Single-residue changes in a minibinder against a ChsH2 OB-fold domain protein

The target was the ChsH2 C-terminal OB-fold domain-containing protein from Bacillaceae.

Target sequence: MKLSVHVCEECGNTSVPARLICPSCRAVGFRIEEIEGTGSVYTFTKINISSVEFKHLTPYYVVLVDLISGERVTGRIKEEIQINDKVELVDIEEGAYIFRKCG

Starting minibinder sequence: GSMSGKEMADVLQAFLDDPEFSAQLTDEEKALLRRFIKVFREKGFVFDFEGGFRDKSREEQEMIIMNMLTDPEFKKLPQ

Co-folded model of the target and the binder:
Amino acid sequence: MKLSVHVCEECGNTSVPARLICPSCRAVGFRIEEIEGTGSVYTFTKINISSVEFKHLTPYYVVLVDLISGERVTGRIKEEIQINDKVELVDIEEGAYIFRKCG
Amino acid sequence: GSMSGKEMADVLQAFLDDPEFSAQLTDEEKALLRRFIKVFREKGFVFDFEGGFRDKSREEQEMIIMNMLTDPEFKKLPQ
């Protein structure tokens, strides 16, 4: 699955969420590029939340993924993973990126 | 390393009070953080992050907080 990135027209800084002002150089011009949602696990944490509201949804992994294009994005994975595992984007839910392992 | 809801609320408040983090947030995201702070402080939550929250890098801590802001299940917490 592909995702959209915003590339600053002045300095080339790439941002996954839409920005009004470039976080690097503070310019206001962006172009949109689509990139492959394939990458590798940079780091992760397993989350377990004990509460009535969340006990049926945990545990799960929050991940930082280094996309092949060089962007680093936050996502979620519901399967066990290791640093450097290859992953692919399979869904976007209200701004949340959902990944799975790929071979 | 587990954290109580109160401890998690204190962490979120510190991030909200840090201009380098909070300046990146929309007004809606700040409002969500304030709601999470209230709910986590008042309810019997326990958060367990593998490897402990305090030993994570700032980038990893921000990853966890940004996940809360985008997670539909967190957005369903009562106001």

All structures and binding outcomes described here were computed, and none was measured.

The first variant carried L77V, in helix 5 of the binder, and was predicted to be neutral for binding. Leu77 had rested against target Phe54, and the shorter valine still reached that ring, so either aliphatic side chain appeared adequate. Elsewhere, binder Asp71 lost its hydrogen bond to target Tyr60, and binder Glu73 lost contact with target Phe54. The starting design remained the current lead.

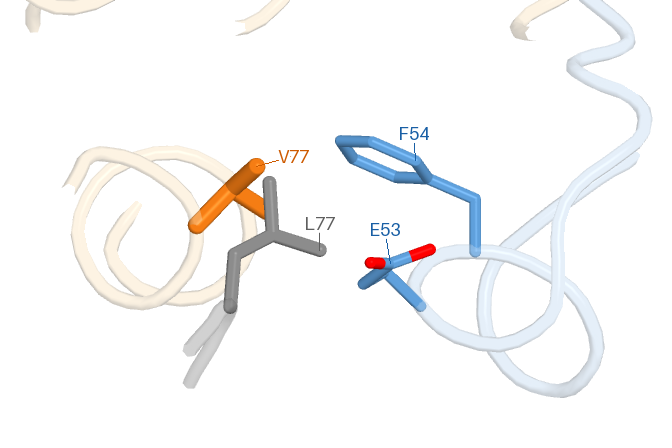
L77V is shown with target Glu53 and Phe54, with the old side chain in gray, the new one in orange and target residues in blue. Throughout, dashed lines are the polar contacts of just the one model drawn; the text follows the consensus of the predictions, so the two can differ.

When V46F was introduced into helix 3 of the current lead, predicted binding held steady. Val46 had formed a main-chain hydrogen bond with the backbone of target Ser50, and phenylalanine kept it. The aromatic ring found no packing partner on the target, and the change was not retained.

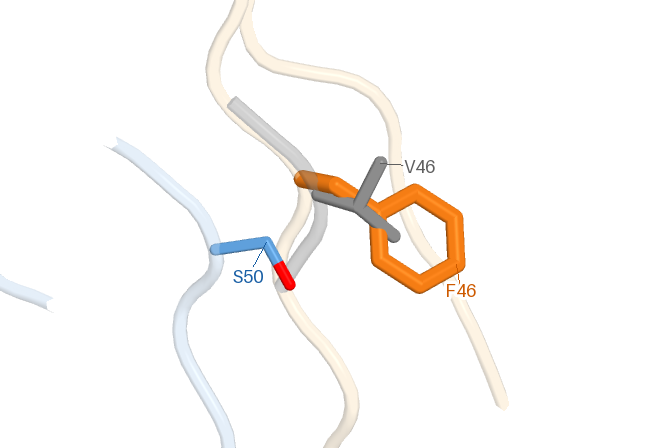
V46F is shown beside target Ser50.

Modelled binding after V46N was about the same. The polar asparagine also preserved the backbone bond to target Ser50, consistent with an interaction that depended little on the side chain. In helix 5, binder Glu73 and Phe74 lost contact with target Phe54, and Glu73 also left target Leu57, at no evident cost. The current lead was unchanged.

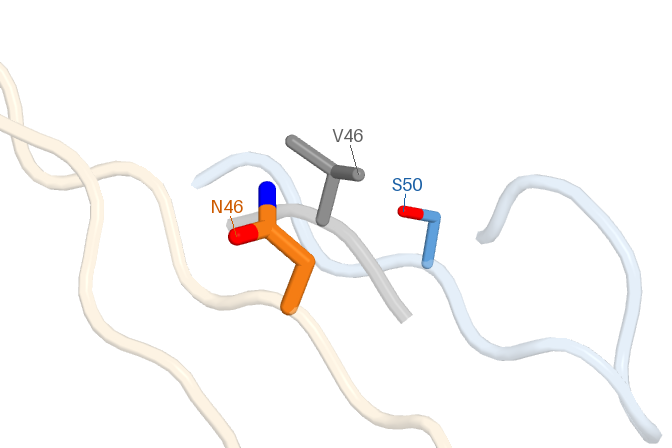
V46N is shown beside target Ser50.

The change D48N, in strand 1 of the binder, was computed to be neutral for binding. Both aspartate and asparagine paired with target Asn48 through the main chain, as neighboring strands do in a sheet, which suggested that the negative charge was dispensable. Binder Ile64 gained contact with target Ile47 and binder Phe74 with target Leu57, while binder Glu73 and Phe74 parted from target Phe54. The variant was set aside.

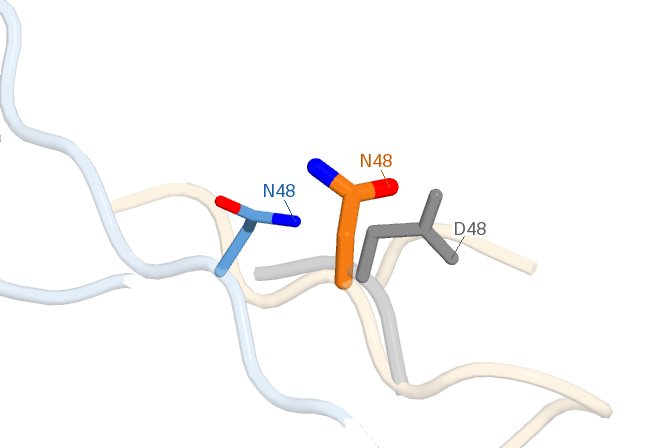
The binder change D48N is shown with target Asn48.

With E59L placed in helix 4 of the current lead, binding was expected to hold steady. Glu59 had lain against target Leu64 and formed a salt bridge with target Arg72. Leucine gave up the salt bridge and packed against target Tyr42 and Leu64. The added nonpolar contact may have offset the lost charge pair, and the change was not carried forward.

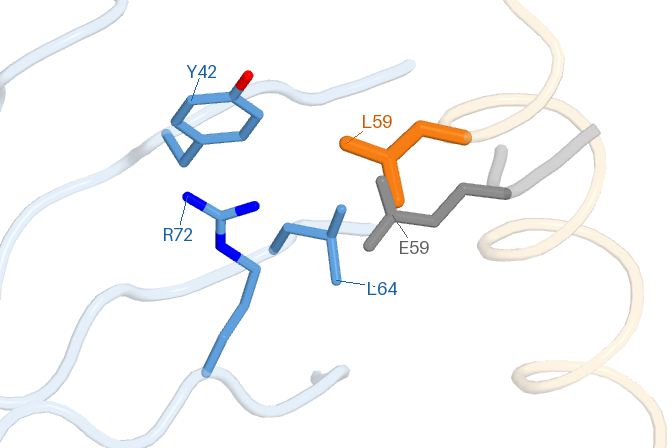
E59L is shown with target Tyr42, Leu64 and Arg72.

Predicted binding after V46L, in helix 3, was essentially unchanged. Leucine maintained the backbone hydrogen bond to target Ser50 and added no contact of its own. Aliphatic, aromatic and polar side chains had thus behaved alike at this position, and the current lead kept its valine.

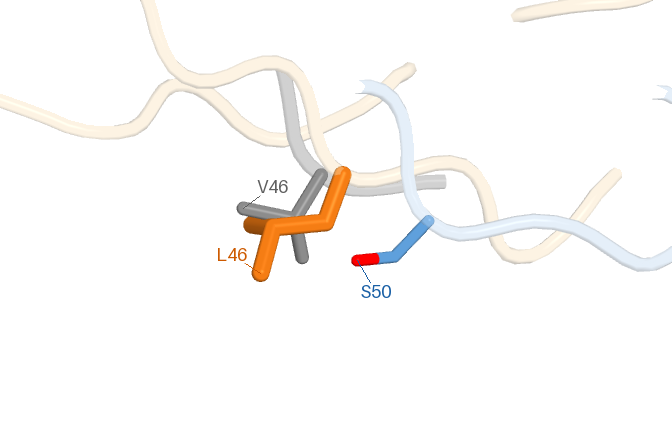
V46L is shown beside target Ser50.

The variant D71A, in the binder loop between helices 4 and 5, was predicted to be neutral for binding. Asp71 had made a hydrogen bond to target Tyr60 and a salt bridge with target Arg76, whereas alanine only grazed the arginine. However, binder Glu73 formed its own salt bridge with target Arg76, and binder Asn67 gained a hydrogen bond to the backbone of target Gly75. These neighbors may have compensated for the missing carboxylate. The change was not adopted.

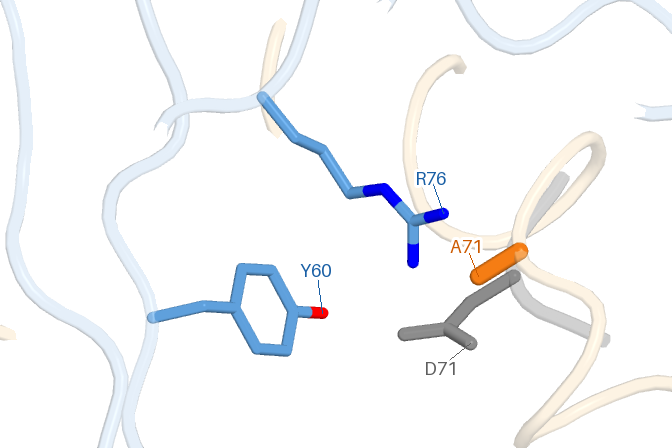
D71A is shown with target Tyr60 and Arg76.

When N67M was introduced into helix 4, computed binding stayed level with that of the current lead. Asn67 had formed hydrogen bonds to target Tyr60 and Arg76 while touching target Val62. Methionine lost those bonds but spread across target Tyr60, Val62, Thr74, Gly75 and Arg76. Binder Phe74 also gained contact with target Tyr60, and binder Glu73 left target Phe54. Broader packing seemed to balance the loss of polar bonds, and the variant was not taken further.

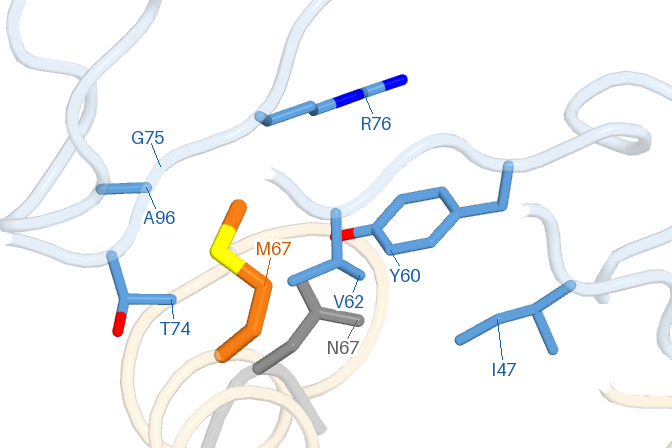
N67M is shown with target Ile47, Tyr60, Val62, Thr74, Gly75, Arg76 and Ala96.

Binding after P72R, in helix 5, was predicted to be about the same. Pro72 had sat against target Glu94. Arginine offered a charge complementary to target Glu93 and Glu94, but it only brushed them and formed no salt bridge, possibly because its long side chain stayed mobile. The current lead kept its proline.

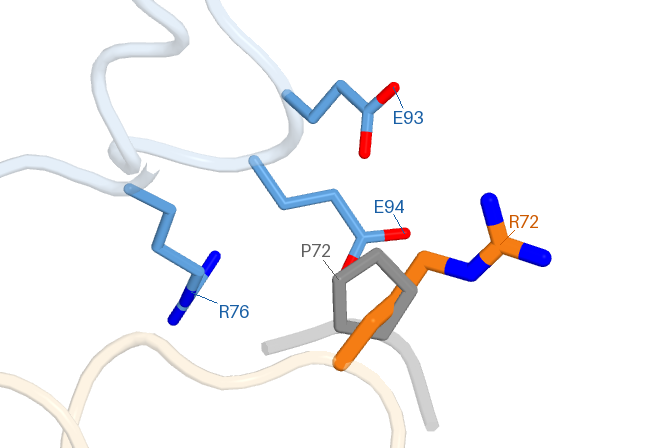
P72R is shown with target Arg76, Glu93 and Glu94.

The change N67H, in helix 4, was predicted to stabilize binding. Like asparagine, histidine formed a hydrogen bond to target Tyr60 and contacted target Val62. It lost the bond to target Arg76 but added packing against the tyrosine. Binder Pro72 gained contact with target Ala96, while binder Glu59 left target Leu64 and binder Asp71 lost its bond to target Tyr60. The imidazole ring may have helped by combining a polar bond, which methionine had lacked, with a broader flat surface than asparagine offered. This variant became the current lead.

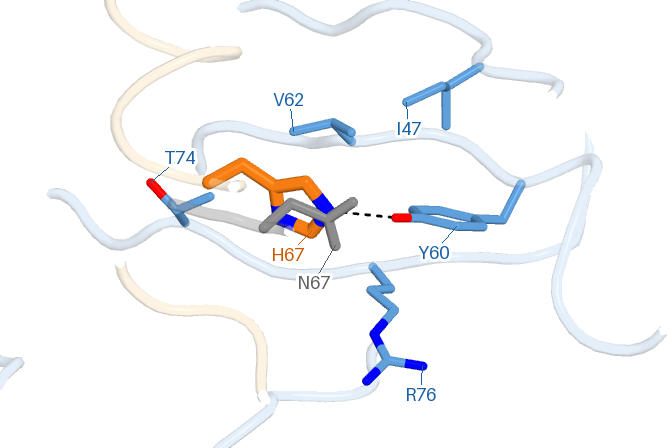
N67H is shown with target Ile47, Tyr60, Val62, Thr74 and Arg76.

When Q79N was added at the C-terminus of the current lead, modelled binding held steady. Neither glutamine nor the shorter asparagine made lasting contact with the target, as might be expected at a loose chain end. Nearby, binder Leu77 lost contact with target Phe54 without apparent penalty. The change was not retained.

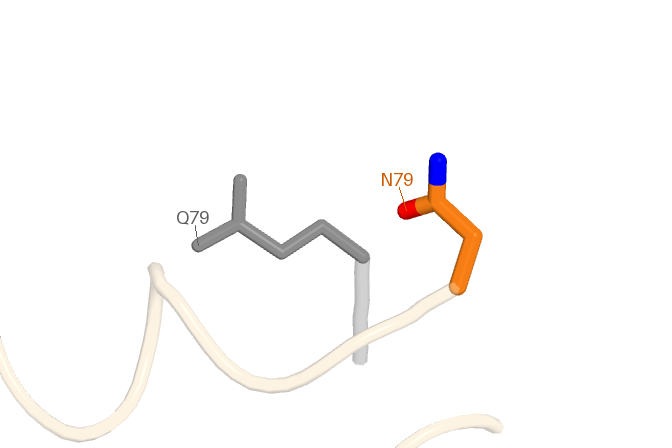
Q79N is shown with the old binder laid onto the new pose and no target residue close enough to be drawn.

Predicted binding after V46P, in helix 3, was weaker. The backbone bond to target Ser50 persisted, and the main chain at this position gained further hydrogen bonding to that serine, so the residue's own contacts did not explain the decline. Elsewhere, binder Phe45 left target Ser51, and binder Glu73 and Phe74 left target Phe54, although Phe74 gained target Ile47. Unlike the residues tolerated here, proline restricts backbone rotation and lacks an amide hydrogen, which may have strained the segment leading into strand 1. The variant was discarded.

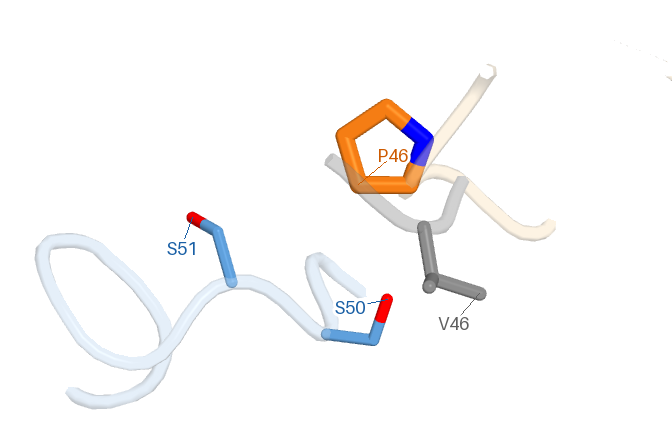
V46P is shown with target Ser50 and Ser51.

The change F45P, one residue earlier in helix 3, was predicted to stabilize binding greatly. In the current lead, Phe45 had packed against target Ser51, Glu53 and Phe54, whereas proline made only glancing contact with target Ser50. The binder shifted on the target, bringing binder Val46 against target Ser51 and giving binder Asp48 a further hydrogen bond to target Asn48. Binder Lys56 moved its hydrogen bond from target Thr45 to Thr43, and binder Glu59 lost its bond and packing with target Tyr42.

Because proline itself contributed so little contact, the gain probably arose from the new pose. Removal of the bulky ring, stiffening of the backbone or both could have allowed it, and this variant did not separate those effects. The design carrying F45P+N67H became the current lead.

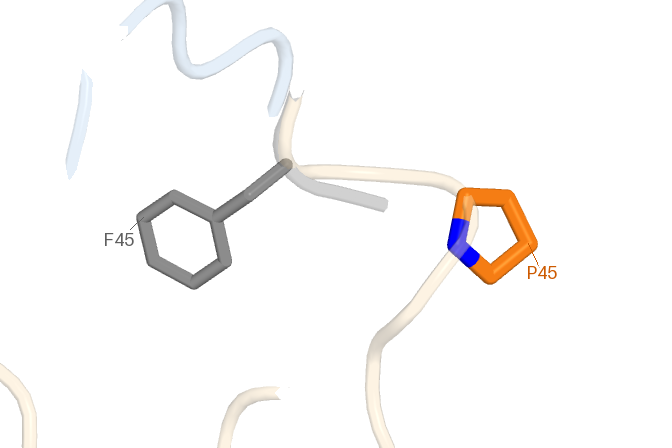
F45P is shown with the old binder laid onto the new pose and no target residue close enough to be drawn.

When H67V was introduced into helix 4 of the current lead, predicted binding declined sharply. In the shifted pose, His67 had bonded to target Tyr60 and covered target Val62, Thr74, Gly75 and Arg76. Valine reached only target Val62 and Thr74, and its short, branched side chain could form no hydrogen bond, which together probably accounted for the decline. Binder Val46 also left target Ser51, and binder Lys56 left target Thr43. New contacts, including a salt bridge between binder Glu59 and target Arg72, did not compensate, and histidine was kept.

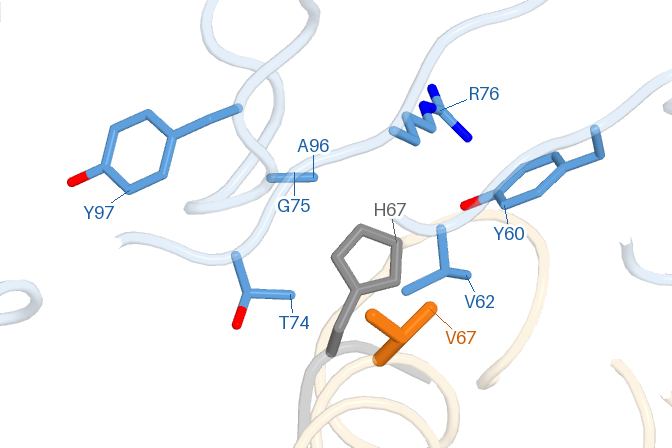
H67V is shown with target Tyr60, Val62, Thr74, Gly75, Arg76, Ala96 and Tyr97.

Computed binding after I64G, also in helix 4, was far weaker. Binder Ile64 had packed against Val62 and Leu64 on a target strand, and glycine made no stable contact in its place. The pose shifted, removing the contact of binder Val46 with target Ser51, the added bond of binder Asp48 to target Asn48, and the bond of binder Lys56 to target Thr43. Gains between binder Glu50 and target Lys46, and between binder Glu59 and target Tyr42, did not make up the difference. The likely cause was lost hydrophobic packing, perhaps compounded by the tendency of glycine to loosen helices. The current lead kept its isoleucine.

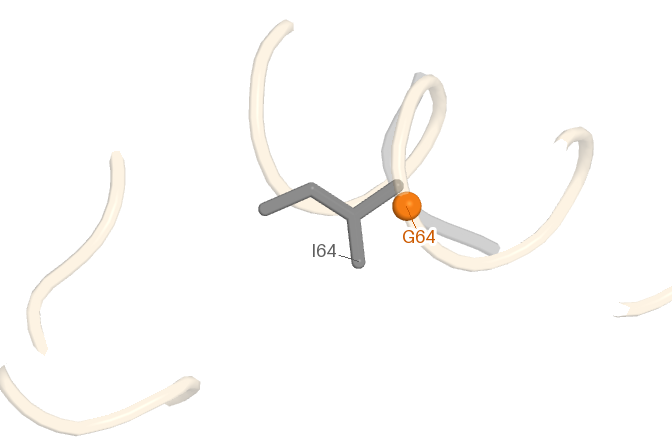
I64G is shown with the old binder laid onto the new pose and no target residue close enough to be drawn.

The variant H67Y, in helix 4, was predicted to be neutral for binding. Tyrosine covered target Val62, Thr74, Gly75 and Arg76 as histidine had, and extended to target Ala96. It exchanged the hydrogen bond to target Tyr60 for bonds to the backbone of target Arg76 and Tyr97. Binder Ile64 gained contact with target Thr45, while binder Met63 left target Thr74. The result supported the inference that this site suited an aromatic ring able to form hydrogen bonds, even with different partners. The current lead was unchanged.

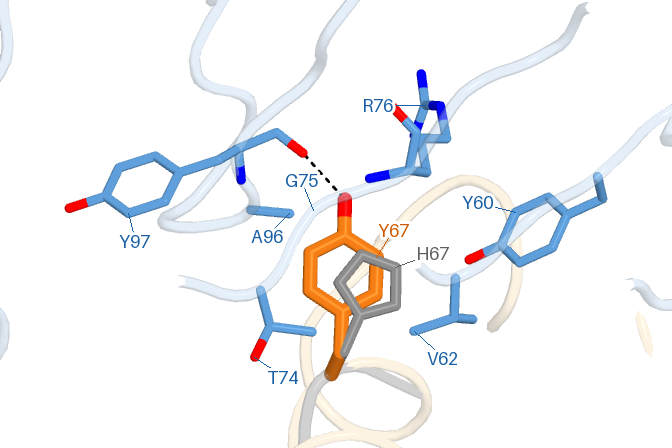
H67Y is shown with target Tyr60, Val62, Thr74, Gly75, Arg76, Ala96 and Tyr97.

The best design overall carried F45P+N67H. It was predicted to bind far better than the starting design, and its interface was modelled with confidence.

Final sequence: GSMSGKEMADVLQAFLDDPEFSAQLTDEEKALLRRFIKVFREKGPVFDFEGGFRDKSREEQEMIIMHMLTDPEFKKLPQ

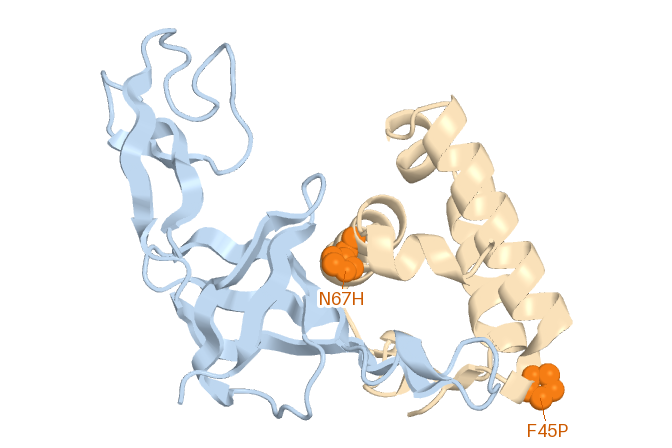
The whole final complex is shown with the target in pale blue, the binder in pale orange and the side chains changed by F45P+N67H as orange spheres.

Taken together, the predictions favored a binder that paired its backbone with the target and laid a helix across the target's strands. Binder Val46, Asp48 and Glu50 supplied main-chain bonds to target Ser50, Asn48 and Lys46, while the intervening binder Phe47 and Phe49 covered target Ile49 and Ile47. In helix 4, the predictions favored a hydrophobic side chain at position 64, against target Val62 and Leu64, and a ring capable of hydrogen bonding, histidine or tyrosine, at position 67. At binder position 45 they strongly preferred proline to phenylalanine, apparently for the pose it permitted. Binder Met63, Phe74 and Leu77 added nonpolar packing, and binder Asp71 and Glu73 paired with target Arg76 and Lys78, although individual salt bridges had appeared replaceable in the starting design. The predictions disfavored proline at binder position 46, glycine at position 64 and the small, nonpolar valine at position 67.